Biochemist: Which surface does this antibody Fv cover on its target, bacterial small ribosomal subunit protein uS17?

The target sequence is: MRTKTGTITSNKMQKTIVISVQTYKRHPKYKKRYMVSKKFYAHSDDPTKFNIGDTITISETKPISKLKHWKVVT

The starting antibody is: VH: QVQLVQSGAEVKKPGSSVKVSCKASGYTFTVYVIHWVRQAPGQGLEWIGVIVTVSGTTAYNQKFKGRATITADKSTSTAYMELSSLRSEDTAVYYCARTTRDMYNPIGAMGVWGQGTLVTVSS VL: QIQLTQSPSSLSASVGDRVTITCSASSSVSYIYWYQQKPGKAPKAWIYKTSNLMSGVPSRFSGSGSGTDYTLTISSLQPEDFATYYCQQNYGMTRTFGGGTKVEIK

Here is the predicted structure of the unmutated complex.
Amino acid sequence: MRTKTGTITSNKMQKTIVISVQTYKRHPKYKKRYMVSKKFYAHSDDPTKFNIGDTITISETKPISKLKHWKVVT
Amino acid sequence: QVQLVQSGAEVKKPGSSVKVSCKASGYTFTVYVIHWVRQAPGQGLEWIGVIVTVSGTTAYNQKFKGRATITADKSTSTAYMELSSLRSEDTAVYYCARTTRDMYNPIGAMGVWGQGTLVTVSS
Amino acid sequence: QIQLTQSPSSLSASVGDRVTITCSASSSVSYIYWYQQKPGKAPKAWIYKTSNLMSGVPSRFSGSGSGTDYTLTISSLQPEDFATYYCQQNYGMTRTFGGGTKVEIK
Repeated sequence: MRTKTGTITSNKMQKTIVISVQTYKRHPKYKKRYMVSKKFYAHSDDPTKFNIGDTITISETKPISKLKHWKVVT
Repeated sequence: QVQLVQSGAEVKKPGSSVKVSCKASGYTFTVYVIHWVRQAPGQGLEWIGVIVTVSGTTAYNQKFKGRATITADKSTSTAYMELSSLRSEDTAVYYCARTTRDMYNPIGAMGVWGQGTLVTVSS
Repeated sequence: QIQLTQSPSSLSASVGDRVTITCSASSSVSYIYWYQQKPGKAPKAWIYKTSNLMSGVPSRFSGSGSGTDYTLTISSLQPEDFATYYCQQNYGMTRTFGGGTKVEIK
């Protein structure tokens, strides 16, 4: 089971939390590491329990919709 | 070592604005959020708002909505809080604070604090 | 928004006393955070997620509670524990601090 930990950027969508997950990537030419952020969409029965700026963990699940392959870990 | 260093004390007249800076070092700025908290002399802590530094997304205490503006500059690893239409009641020490976490444990407390910036509003 | 009421607002105690500070929320929350503040200094995070001690916090401190009612307990008060303690919640749309509890030497 894959998990991601990131920062909540939106709790305004219906049954959905948007989080930003930060990862390092290495530049293929210069070999320096740089930070990359990616958005993930996680299912939550009640998004209002989560605030912008909170850190949460999400886990991979069977697809709920086109973008929603994740759920909030309780 | 993780550190937040704030701009110096300011004396302001009523009706003016103040902009306090918070320079972060010792960690990757965009991984953590920055909170702003104030404390009037002899009084308790009052949360102003938060910024998600990677996206610029903010949330505010309703009391300060319309007067407070929180921003971040990723290139300098610096957060800012601007408070407009100052009144004598805005005299306080203003703190920036970063949350604490590790890779697998979202602790969530405001674990790293700036030294505070005294803003005095007097006529 | 959720209001946090701390009791007492201040107390005087002797070294060695057991001290209990309460924090009551106006509606149910998931967690409470505690901060210690000494005069002229920034707050320090003390207890996170109701019962977990921050690194370096002495084991004489404990936190407990659920729903609307939370406590911070000092089992045997020490001279360095004289400070103001604030509870804080982050449930709902904003973060809120309690009014603080000042612990003074008797």

Structural biologist: With each chain numbered sequentially, the heavy chain lies mainly across the target's strands, at Thr7, Gln22, Tyr24, Met35, Gly53 and Thr55. Light-chain CDR3 meets the target between Lys49 and Asp54. All the structures and changes in binding here are predicted, not measured.

Biochemist: Would heavy-chain Thr58→Ala be preferred over the starting design?

Structural biologist: No, neither is predicted to bind better. This CDR2 threonine only grazes target Ile52, and alanine makes no lasting contact, so there seems little to lose. The start remains the running best.

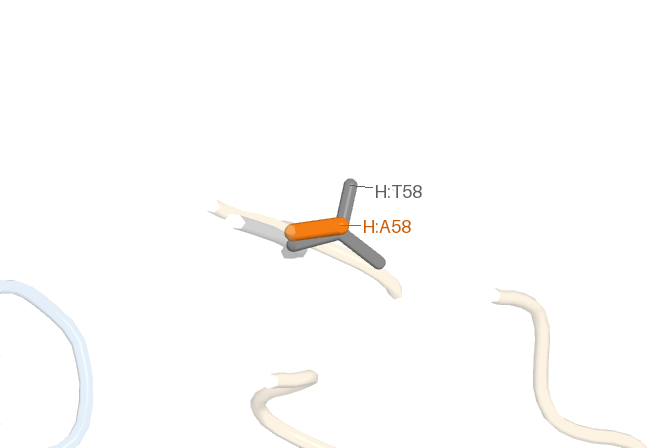
Heavy-chain Thr58→Ala, with the old side chain gray and the new one orange; target residues, blue in close-ups, are too distant to appear. Only one of the repeated predictions is pictured each time, with dashes for its possible hydrogen bonds; the discussion ignores those that don't recur across predictions.

Biochemist: My colleague thinks heavy-chain Arg101→Phe binds more poorly than the running best. Is that true?

Structural biologist: Yes, the prediction agrees. The CDR3 arginine rests against target Thr55, whereas the mutant cannot be placed reliably. A rigid aromatic ring may be a poor replacement for a flexible, charged side chain here.

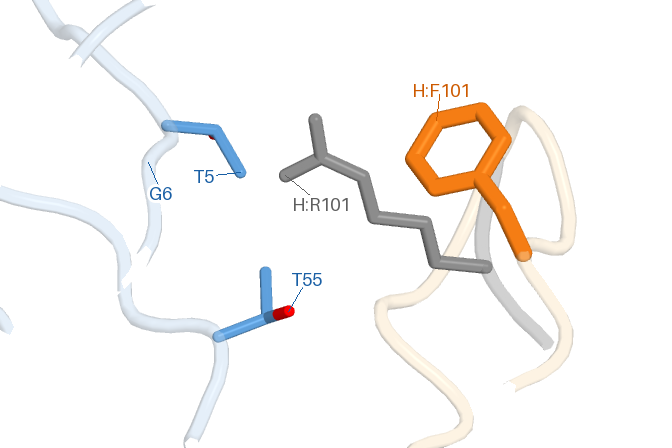
Heavy-chain Arg101→Phe, overlaid on the earlier pose, with target Thr5, Gly6 and Thr55.

Biochemist: Which way does affinity move with heavy-chain Val54→Thr?

Structural biologist: Downward, as computed. The CDR2 valine lies against target Gln22, and the mutant's placement is uncertain. Threonine is similar in shape but swaps a methyl for a hydroxyl, which suggests that nonpolar surface matters here.

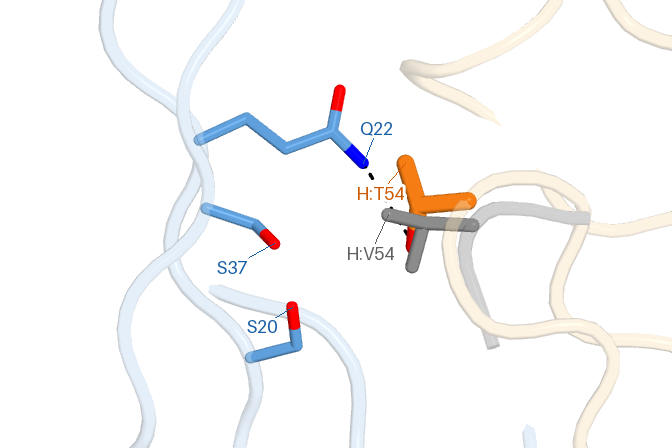
Heavy-chain Val54→Thr, with target Ser20, Gln22 and Ser37.

Biochemist: Would a mutant with heavy-chain Thr28→Ser and Thr57→Tyr be preferred?

Structural biologist: No, the running best is predicted to bind better. In CDR1, Thr28 hydrogen-bonds to target Tyr24 and touches Met35; in CDR2, Thr57 meets target Ile52. The mutant has no dependable pose, so either the lost methyl or the added ring could be responsible.

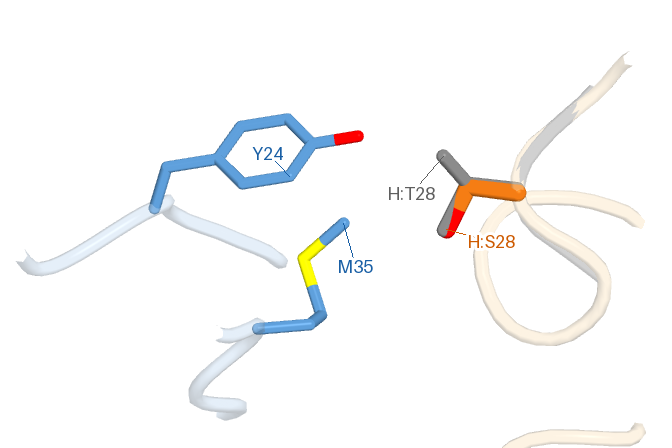
Heavy-chain Thr28→Ser, overlaid on the earlier pose, with target Tyr24 and Met35.

Biochemist: Does heavy-chain Val52→Tyr with light-chain Gly92→Leu weaken binding, as my colleague suspects?

Structural biologist: Yes, predicted binding is weaker. The valine sits against target Thr7, and the glycine makes a backbone hydrogen bond to target Asn51. Both replacements add bulk, so crowding is plausible, but the new contacts are uncertain and the two effects cannot be separated.

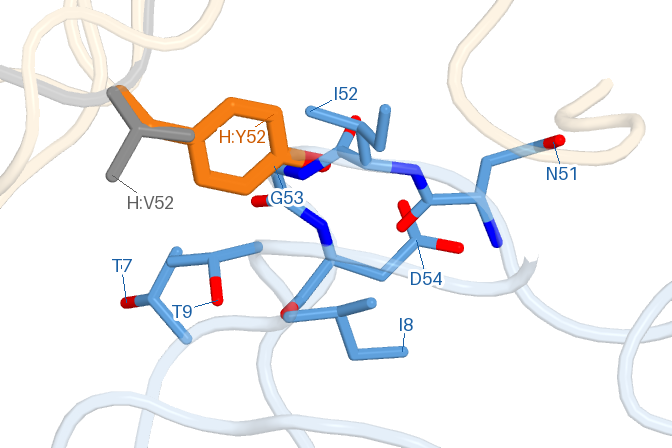
Heavy-chain Val52→Tyr, overlaid on the earlier pose, with target Thr7 to Thr9 and Asn51 to Asp54.

Biochemist: Where does heavy-chain Arg101→Leu take the affinity?

Structural biologist: Downward, in the prediction. Arginine's contact with target Thr55 gives way to another uncertain pose. With both leucine and phenylalanine faring worse, I infer that hydrophobic bulk cannot replace arginine's reach or charge.

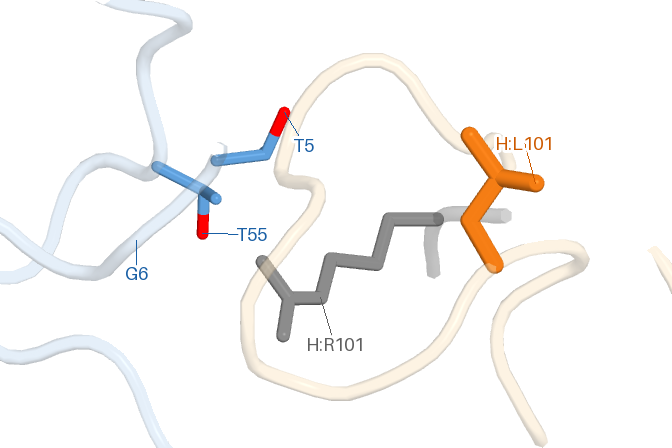
Heavy-chain Arg101→Leu, with target Thr5, Gly6 and Thr55.

Biochemist: Would light-chain Met93→Asn be preferred over the running best?

Structural biologist: Yes, it is predicted to bind far better. Methionine offers only a backbone hydrogen bond to target Asn51. Asparagine keeps that, adds hydrogen bonds to target Asn11 and the Ile52 backbone, and nestles against Ile52. Its short amide, both donor and acceptor, seems well suited to these polar loops.

That apparently outweighs two losses: light-chain Asn90's backbone bond to target Asn51, and light-chain Tyr91's contact with target Lys49. This mutant becomes the running best.

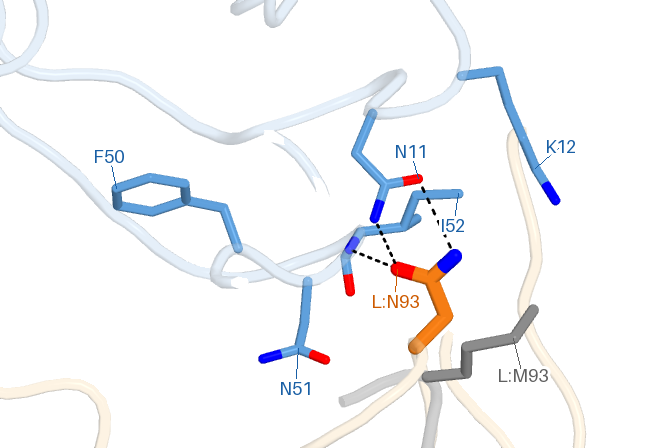
Light-chain Met93→Asn, with target Asn11, Lys12, Phe50, Asn51 and Ile52.

Biochemist: My colleague expects poorer binding from heavy-chain Ser55→Asp plus Met103→Glu. What is your opinion?

Structural biologist: Predicted binding is stronger, and both are carried forward. Position 55 just brushes target Thr9 before and after, while position 103 goes from no stable contact to skimming target Thr5. These contacts don't explain the gain. Negative charge might suit this lysine-rich target, but neither substitution can be credited alone.

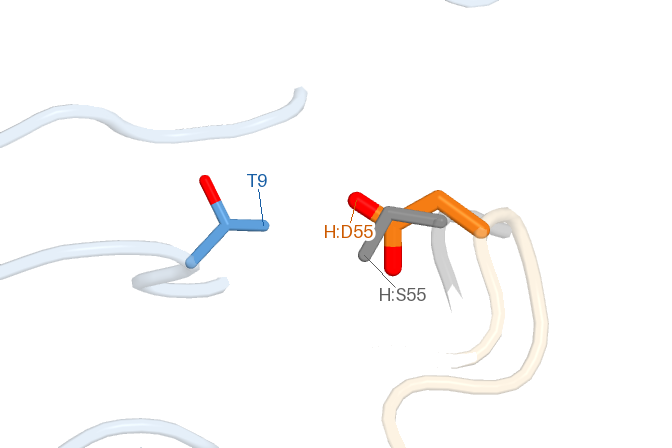
Heavy-chain Ser55→Asp, with target Thr9.

Biochemist: Which way does affinity move with light-chain Gly92→His?

Structural biologist: The computed affinity stays about level, so glycine remains. Histidine keeps the backbone bond to target Asn51 and adds contact with Thr48, while heavy-chain Thr30 loses a hydrogen bond to target Gln22. Those changes may cancel. There does seem to be room for a side chain here.

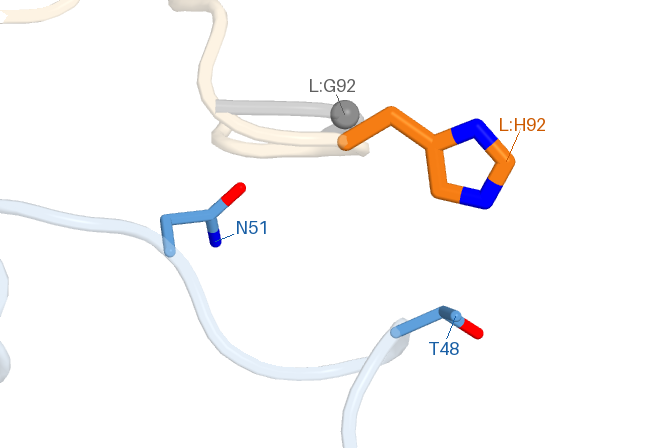
Light-chain Gly92→His, with target Thr48 and Asn51.

Biochemist: Would heavy-chain Val31→Asn engage the target better?

Structural biologist: No, the prediction favors the running best. There, this CDR1 valine presses against target Gln22, whereas asparagine only skims target Thr7, Gln22 and Met35. It probably gives up useful packing without a hydrogen bond in return.

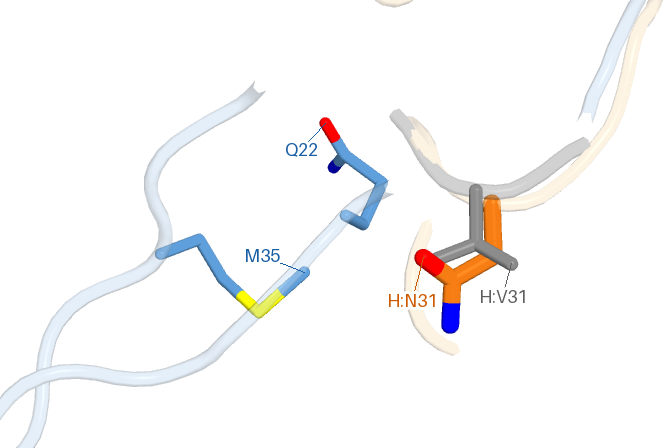
Heavy-chain Val31→Asn, with target Gln22 and Met35.

Biochemist: Is heavy-chain Gly108→Asn a poorer binder, as my colleague believes?

Structural biologist: No, it is predicted to bind more strongly. The CDR3 glycine has no persistent target contact. Asparagine reaches target Asp54 and Thr55 and hydrogen-bonds to the Thr55 backbone, apparently filling unused space and satisfying a polar group on that strand. It joins the running best.

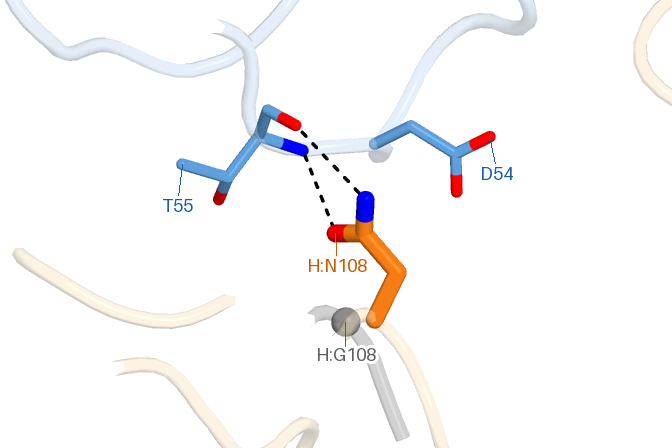
Heavy-chain Gly108→Asn, with target Asp54 and Thr55.

Biochemist: How does affinity shift with heavy-chain Thr100→Asp?

Structural biologist: It stays about the same, as modelled, and threonine is kept. Neither residue holds a contact with the target. Elsewhere, heavy-chain Val31 gains packing against target Gln22 and heavy-chain Arg101 loses it against target Thr55, perhaps an even trade.

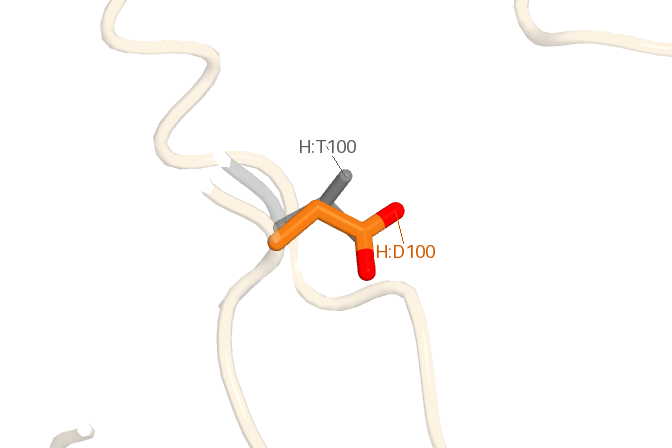
Heavy-chain Thr100→Asp, with no target residue near enough to show.

Biochemist: Would heavy-chain Val33→His with light-chain Asn90→Thr be preferred?

Structural biologist: No, predicted binding is far worse. Valine lies against target Gly53, while histidine instead touches and hydrogen-bonds to target Thr7. Light-chain position 90 trades a hydrogen bond to target Asp54 for packing against Asn51. Light-chain Tyr91 also loses its backbone bond to target Asn51, though heavy-chain Thr57 gains contact with target Ile52. The cost could lie in the lost fit against glycine, the disturbed light-chain bonds, or both.

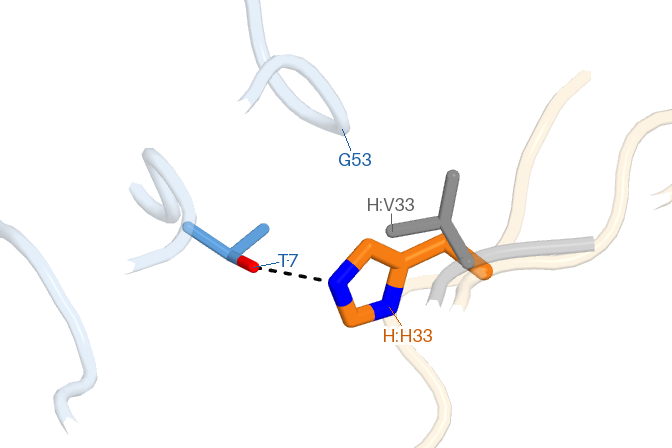
Heavy-chain Val33→His, with target Thr7 and Gly53.

Biochemist: My colleague thinks heavy-chain Val31→Asp lowers affinity. Do you agree?

Structural biologist: Yes, that is the prediction. In the current running best, valine only lightly touches target Thr7, Gln22 and Met35. Aspartate hydrogen-bonds to Gln22, but heavy-chain Arg101 loses its packing against target Thr55. Both polar replacements at position 31 fare worse, perhaps because shedding their water costs more than their contacts repay.

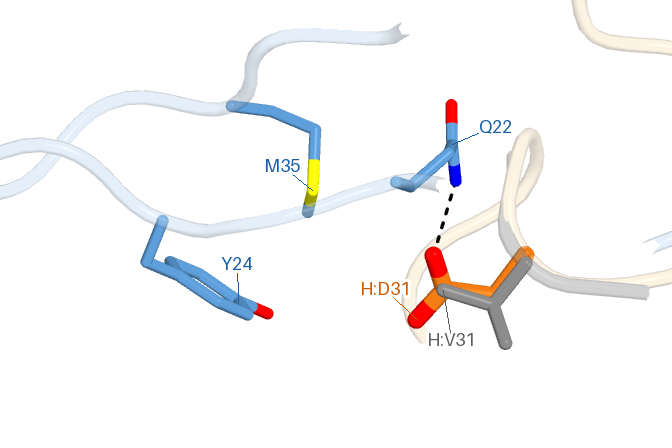
Heavy-chain Val31→Asp, with target Gln22, Tyr24 and Met35.

Biochemist: Which direction does affinity take with heavy-chain Val33→Leu and light-chain Thr94→Gln?

Structural biologist: Steeply downward, as computed. The valine contacts target Gly53 and the threonine grazes target Asn51; the mutant yields no trustworthy pose. Both mutants that enlarge Val33 fare far worse, which suggests a tight space, although each carries a second substitution.

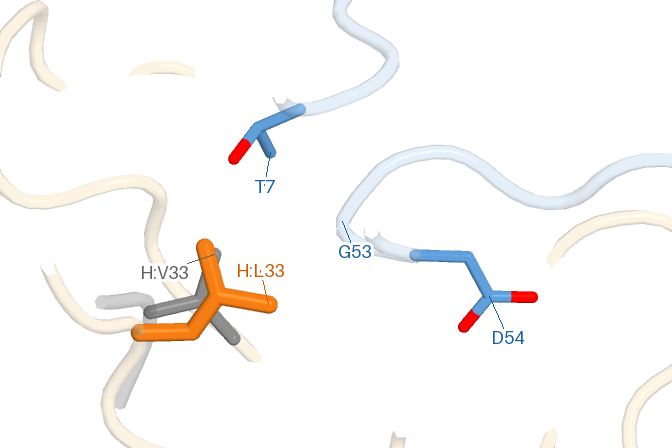
Heavy-chain Val33→Leu, with target Thr7, Gly53 and Asp54.

Biochemist: Would heavy-chain Thr28→Ile with light-chain Asn93→Leu be preferred?

Structural biologist: No, the running best is expected to bind better. Isoleucine settles against target Tyr24 and Met35, which threonine now scarcely reaches. Leucine keeps the backbone bond to target Asn51 and touches Thr48, but gives up the bonds to Asn11 and Ile52 and the packing against Ile52.

Light-chain Tyr91 exchanges its backbone bond to target Asn51 for contact with Lys49, light-chain Asn90 regains its own backbone bond to target Asn51, and heavy-chain Thr57 picks up target Ile52. Given the earlier methionine comparison, I suspect the lost amide, though this pair doesn't isolate it.

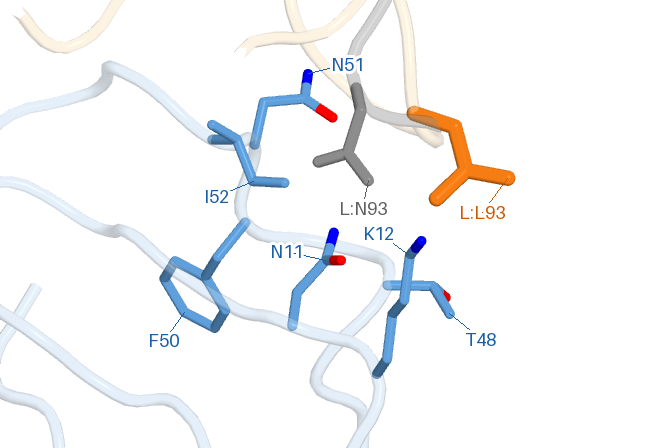
Light-chain Asn93→Leu, with target residues including Asn11, Thr48, Asn51 and Ile52.

Biochemist: Which design comes out best overall?

Structural biologist: The one with light-chain Met93→Asn and heavy-chain Ser55→Asp, Met103→Glu and Gly108→Asn. It is predicted to bind far better than the start, with a confidently modelled interface.

Its sequence is: VH: QVQLVQSGAEVKKPGSSVKVSCKASGYTFTVYVIHWVRQAPGQGLEWIGVIVTVDGTTAYNQKFKGRATITADKSTSTAYMELSSLRSEDTAVYYCARTTRDEYNPINAMGVWGQGTLVTVSS VL: QIQLTQSPSSLSASVGDRVTITCSASSSVSYIYWYQQKPGKAPKAWIYKTSNLMSGVPSRFSGSGSGTDYTLTISSLQPEDFATYYCQQNYGNTRTFGGGTKVEIK

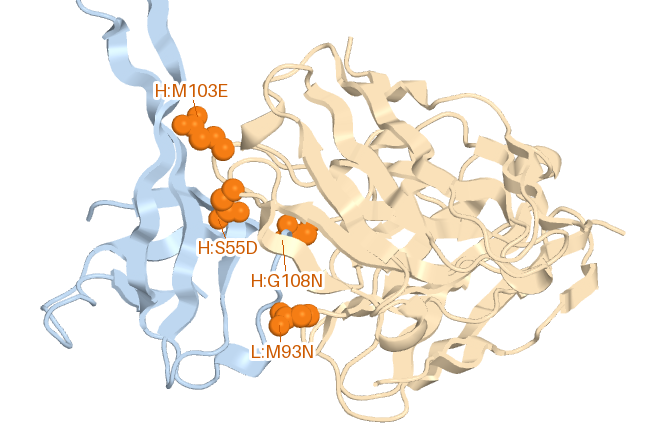
The final complex, with the target pale blue, the antibody pale orange and side chains that differ from the start as orange spheres.

Biochemist: So what does this target want from a binder?

Structural biologist: The predictions favor short amides that reach its backbone: light-chain Asn93 at target Ile52, with a further bond to Asn11, and heavy-chain Asn108 at target Thr55. Around them, the light-chain Tyr91 and Gly92 backbones bond to target Asn51, while target Asp54 takes a hydrogen bond from light-chain Asn90 and a salt bridge from light-chain Arg95.

On the heavy chain, they favor valine at 31 and 54, arginine at 101, and the acidic pair at 55 and 103 taken together. Compact valines also look preferable at 33 and 52, against target Gly53 and Thr7, though that rests on double mutants.

They argue against polar replacements at heavy-chain 31 and 54, hydrophobic residues at heavy-chain 101 or light-chain 93, and probably extra bulk at heavy-chain 33 and 52.